Student: The target is an NAD(P)H-binding protein from Actinomycetes.

Target sequence: MSTVKFAVAGATGRLGRHVVDVLAERGHQVVSMSRATGVDIITGTGLADALAGVDVIIDVASWHASDQAAATEFFRTATGNLHEAGQRAGVGHLVAVSIIGADKATAGFVAAQQVHEEATLAGPLPARLLRAAQFHEFVDQILDWRQGDVAYVPALPTQLVACRTVAETLVDLATDADAPGRSAPDTPIPEVAGPRREVMAEAARLLGARRGVKVVEVDGAGMPDAEIAAAGAFLPSPHAKLAGPTFQEWLASRG

Starting minibinder: KKRKIHITKETKRLIHVKLIMNYGQFGDFDNEIFQRLIEILREDEDELEIDEELVEMIEKILA

Tutor: All the structures and binding effects we discuss are computed predictions, not measurements.

Student: What verdict would you give the binder mutations Q25M and R42L together?

Tutor: Unfavourable; predicted binding goes down, so the starting design remains the running best. In the binder's loop, Q25 hydrogen-bonds to the backbone of target A133 and F135, while R42, on helix 2, bonds to the backbone of target D144. Neither replacement can donate those bonds. However, the mutant cannot be placed reliably on the target, and neither mutation can be blamed alone.

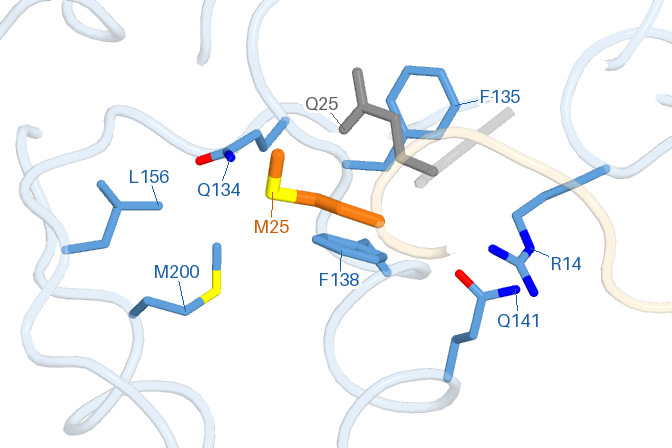
Q25M is overlaid on the earlier design's pose, with the old side chain gray, the new one orange and target residues, including Q134, F135 and F138, blue. Only one of the repeated predictions is pictured each time, with dashes for its possible hydrogen bonds; the text goes by what most predictions agree on, which may be fewer bonds.

Student: Is binding gained or reduced with R13F?

Tutor: Reduced, in the prediction, so we keep R13. This helix 1 arginine lies against target Y152. Phenylalanine might seem a natural partner for tyrosine, but the mutant's modelled position is too uncertain to explain the loss.

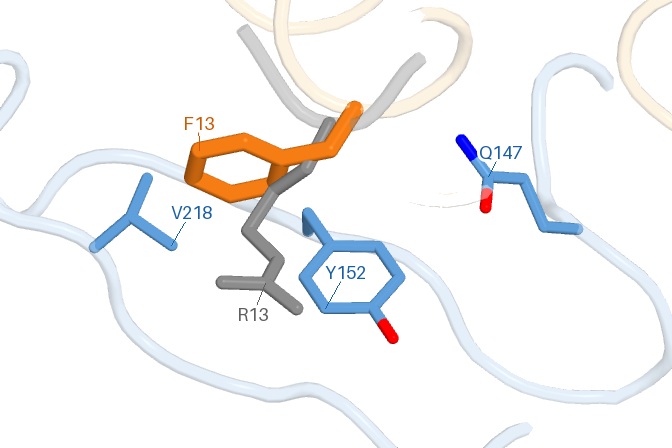
R13F is shown with target Q147, Y152 and V218.

Student: How should the V17I mutant rank against the running best?

Tutor: About level in predicted binding, so V17 stays. On helix 1, valine only grazes target Y152, V218 and M223. The larger isoleucine sits more snugly against V218 and M223, without a clear benefit.

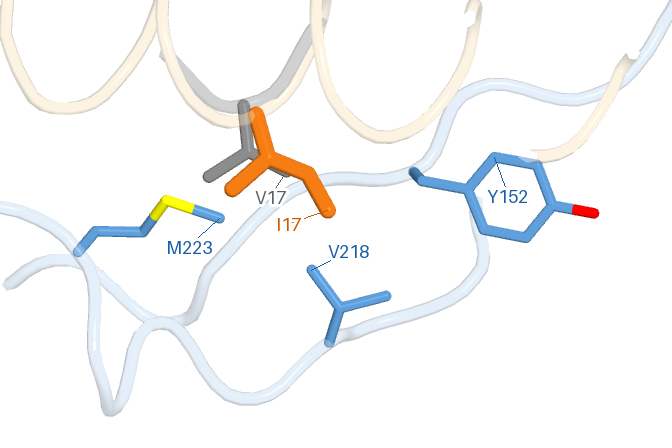
V17I is shown with target Y152, V218 and M223.

Student: I only have budget for mutants that improve binding. Does H16S qualify?

Tutor: It qualifies; predicted binding goes up, making this the running best. On helix 1, histidine hydrogen-bonds to the backbone of target I142 and Y152 and touches W145, A151 and Y152. Serine trades these for a bond to the target's W145 backbone. Meanwhile, binder V17 settles against target M223, and binder Y23 eases away from target S66. Perhaps a smaller residue lets the helix seat better, though the contacts alone don't establish that.

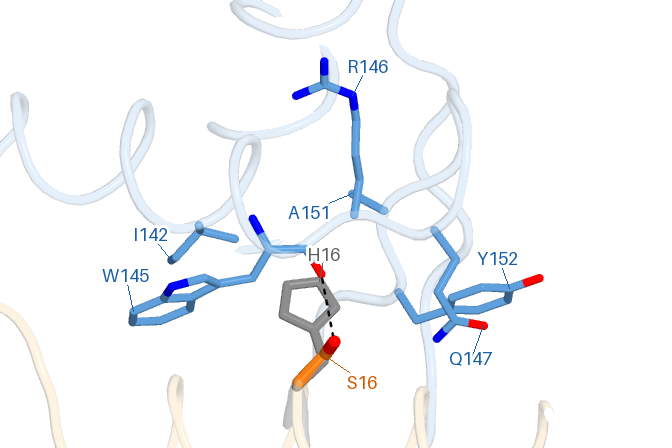
H16S is shown with target I142, W145, A151 and Y152.

Student: What outcome would you anticipate from adding G27H?

Tutor: An improvement in computed binding, and it is carried forward. The loop glycine hardly reaches target S62, W63 and F109. Histidine rests against target H64, A65 and F109 and hydrogen-bonds to the A65 backbone, so its polar ring plausibly fills unused space. Binder Y23 also regains target S66, although binder K60 loses its salt bridge to target D67.

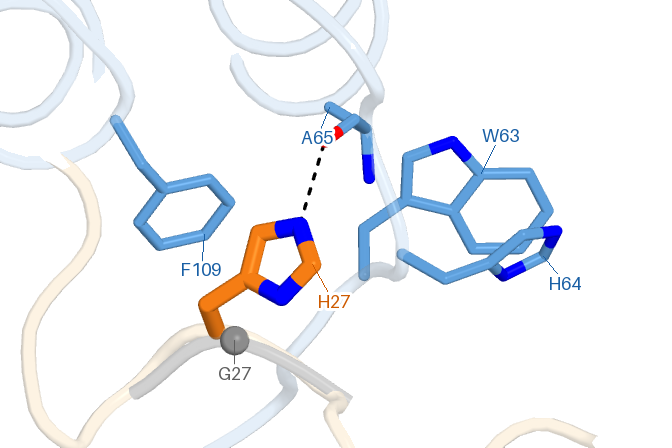
G27H is shown with target W63, H64, A65 and F109.

Student: What is your verdict on Q25S?

Tutor: Favourable; predicted binding rises, and S25 joins the running best. Glutamine bonds to the backbone of target A133. Serine instead bonds to target Q134 and the F135 backbone, while staying against Q134, F135 and F138. Nearby, the backbones of binder F26 and D28 gain hydrogen bonds to target S62. I infer that a short polar side chain lets the loop fit more closely.

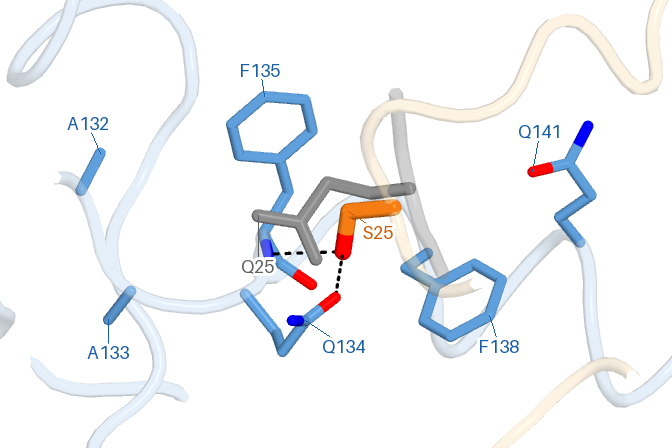
Q25S is shown with target A133, Q134, F135 and F138.

Student: Does F29Y gain or reduce binding?

Tutor: It sharply reduces predicted binding, so F29 stays. This loop phenylalanine nestles among target F138, Q141 and W145. Tyrosine keeps Q141 but leaves both aromatic partners for target R14, and binder S25 loses its bonds to target Q134. In this design, accommodating the extra hydroxyl seems to disturb the loop.

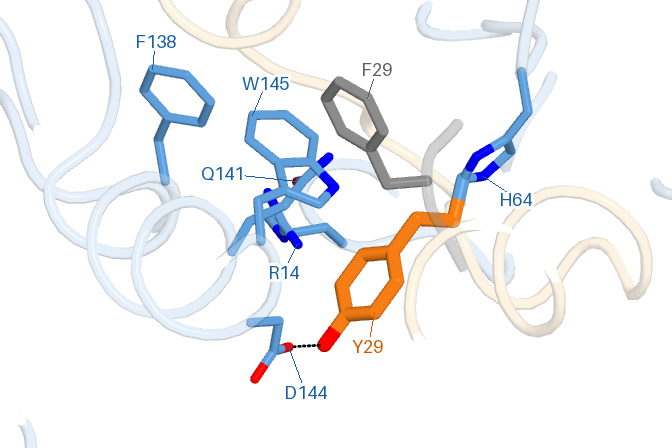
F29Y is shown with target R14, F138, Q141 and W145.

Student: Where would R13K rank against the running best?

Tutor: Roughly level in the predictions, and it isn't adopted. Lysine lies against target Y152 just as arginine does. Given the decline with phenylalanine, this position may prefer a flexible, positively charged side chain.

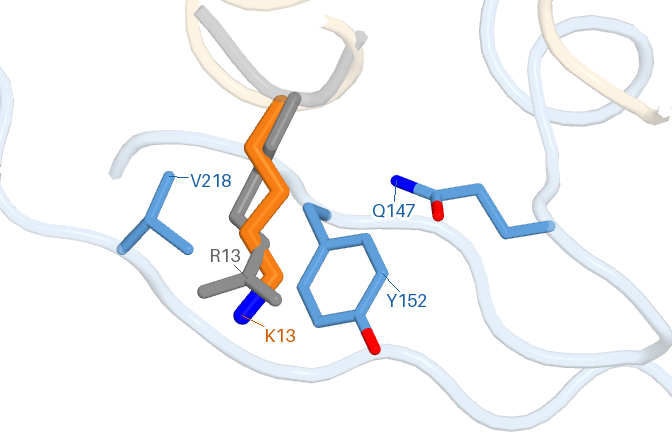
R13K is shown with target Q147, Y152 and V218.

Student: Does M21Y with F34R earn a place in my budget?

Tutor: It doesn't; expected binding goes down, and both are dropped. On helix 1, M21 touches target P154 and A226, and tyrosine adds L156, G220, M223 and A229. On helix 2, however, F34 rests on target H64 and A65, whereas arginine merely brushes target Q141. Binder S25 also loses its bonds to target Q134. These losses may outweigh the broader tyrosine contact, but the two mutations' effects can't be separated.

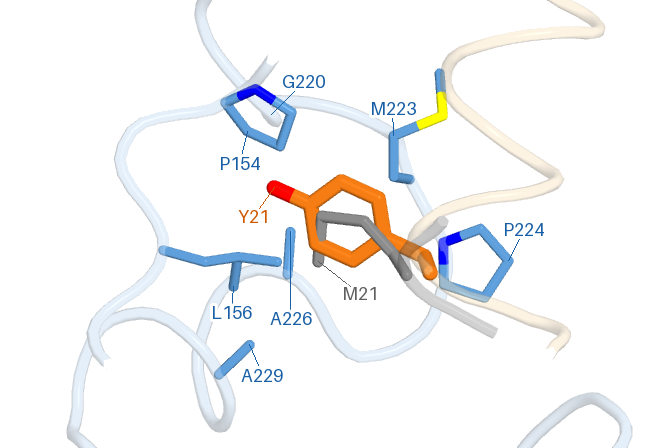
M21Y is shown with target P154, L156, M223 and A226.

Student: What would you anticipate from F29V?

Tutor: A large decline in predicted binding, so the running best stands. Valine retains target Q141 but loses F138 and W145, probably because it is too short to span them. Hydrogen bonds from binder S25 to target Q134 and from binder H27 to target A65 also disappear.

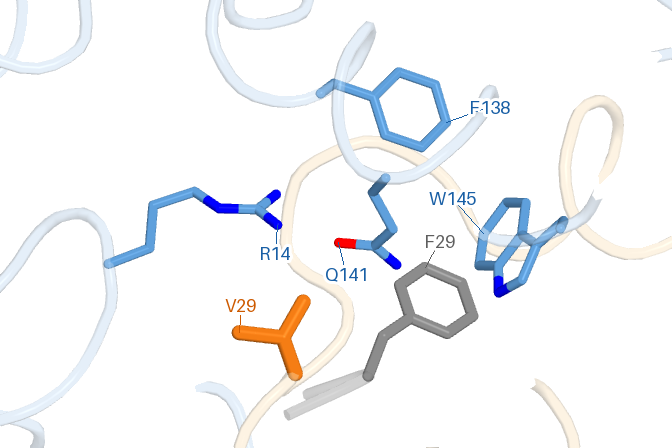
F29V is shown with target F138, Q141 and W145.

Student: What verdict does L19M get?

Tutor: Neutral; computed binding is flat, and L19 stays. Both side chains lean on target W145 from helix 1, suggesting that either hydrophobic residue covers the ring adequately.

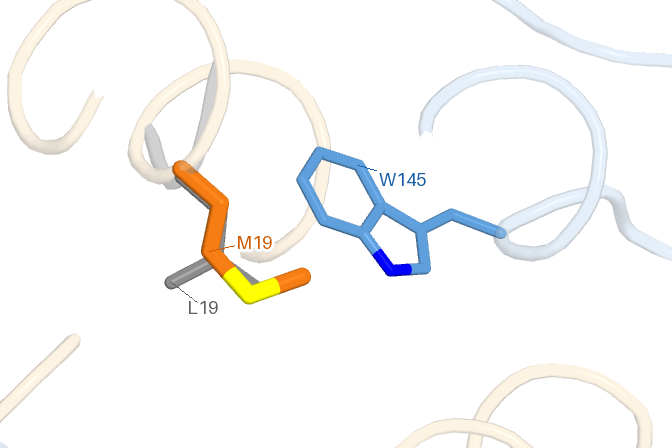
L19M is shown with target W145.

Student: Is binding gained or reduced with F26L plus R42Q?

Tutor: Gained, by prediction, and both enter the running best. In the loop, leucine keeps phenylalanine's contacts with target V97, I99 and F135, exchanges A132 for S98, and preserves the backbone bond to target S62. Binder Q42 still bonds to the backbone of target D144. It gives up arginine's salt bridge with that residue, but no longer puts a positive charge beside target R146. Better hydrophobic fit, less repulsion or both could explain the gain; neither mutation is tested alone.

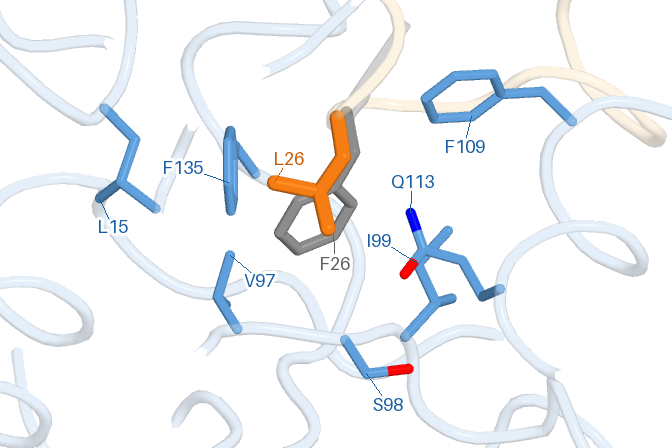
F26L is shown with target V97, S98, I99 and F135.

Student: How should S25L rank against the running best?

Tutor: Far below it in predicted binding, so we keep serine. Leucine loses the hydrogen bonds to target Q134 and F135 and instead lies against target I99, V110 and F234. Binder N22 also loses its backbone bond to target V110. Putting a bulky hydrophobic group at this polar anchor appears to shift how the binder sits.

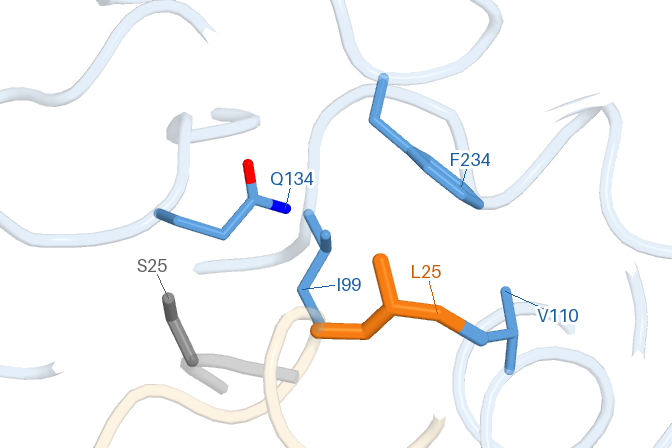
S25L is shown with target I99, V110, Q134 and F234, with the old binder overlaid on the new pose.

Student: Would F34D qualify for my budget?

Tutor: It wouldn't; modelled binding falls, and F34 stays. Its ring covers target H64 and A65, while the short, charged aspartate scarcely reaches H64. Binder S25 again loses its bonds to target Q134, so this helix 2 contact may help support the loop.

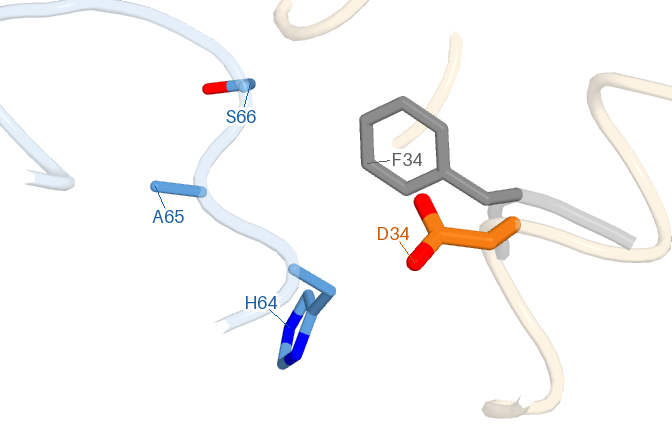
F34D is shown with target H64, A65 and S66.

Student: What would you anticipate from F29Y now that the binder carries L26 and Q42?

Tutor: Essentially no change in predicted binding, so F29 is retained. This time tyrosine keeps phenylalanine's contacts with target F138, Q141 and W145, although binder D28 loses touch with target H64. The earlier penalty evidently depends on the surrounding sequence. The smaller L26 may give the loop room to adjust, but Q42 differs too.

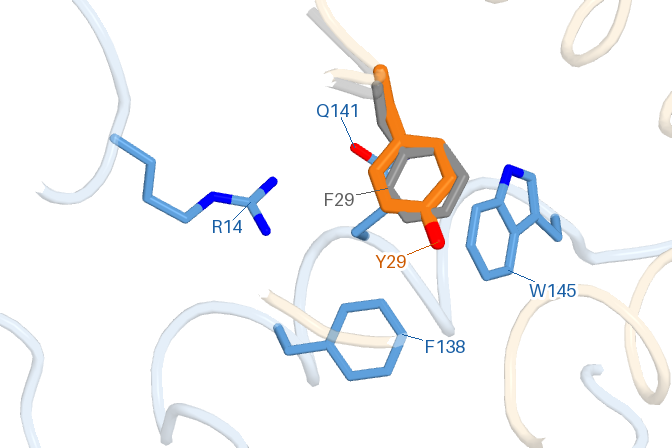
F29Y is shown with target R14, F138, Q141 and W145.

Student: What verdict would you give H27A combined with F29Y?

Tutor: Unfavourable; predicted binding drops, and neither is kept. Alanine still touches target F109 but loses histidine's contact with H64 and its bond to the A65 backbone. Binder D28, N31 and F34 also lose contacts with target H64. Y29 keeps its partners and adds target A65. Since F29Y alone is neutral in this design, H27A is the likely cause, at least alongside tyrosine.

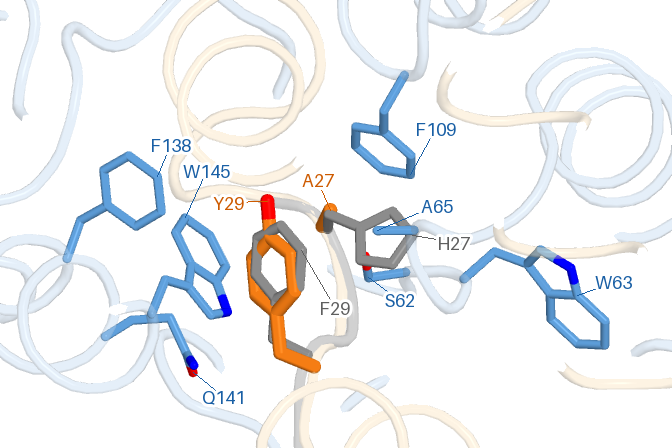
H27A and F29Y are shown with target A65, F109, F138, Q141 and W145.

Student: Which design is best overall?

Tutor: The one carrying H16S, Q25S, F26L, G27H and R42Q. It is predicted to bind far better than the start, and its interface is modelled with confidence.

Final sequence: KKRKIHITKETKRLISVKLIMNYGSLHDFDNEIFQRLIEILQEDEDELEIDEELVEMIEKILA

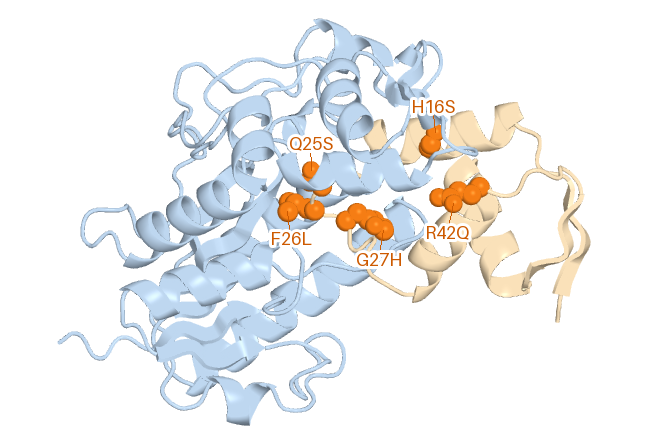
The final complex is shown with the target pale blue, the binder pale orange and the side chains that differ from the start as orange spheres.

Student: So what does this target want from a binder?

Tutor: The predictions favour a closely fitted loop. They favour a small polar serine at binder position 25, bonding to target Q134 and F135, and a hydrophobic residue at 26 against target V97, I99 and F135. Histidine at 27 suits target H64, A65 and F109. Position 29 needs an aromatic ring reaching target F138 and W145, with phenylalanine more dependable than tyrosine.

On helix 1, they favour serine over histidine at 16 and accept arginine or lysine at 13. Hydrophobic binder residues 19 and 20 cover target W145, while the backbone of binder N22 pairs with target F109 and V110. On helix 2, they favour phenylalanine at 34 against target H64 and A65. Neutral glutamine at 42, beside target R146, is favoured when paired with leucine at 26.

They argue against phenylalanine at binder position 13, leucine at 25, alanine at 27, valine at 29 and aspartate at 34. Be wary, too, of new contacts that come at the expense of the loop's hydrogen bonds to target Q134, a loss shared by several mutants predicted to bind less well.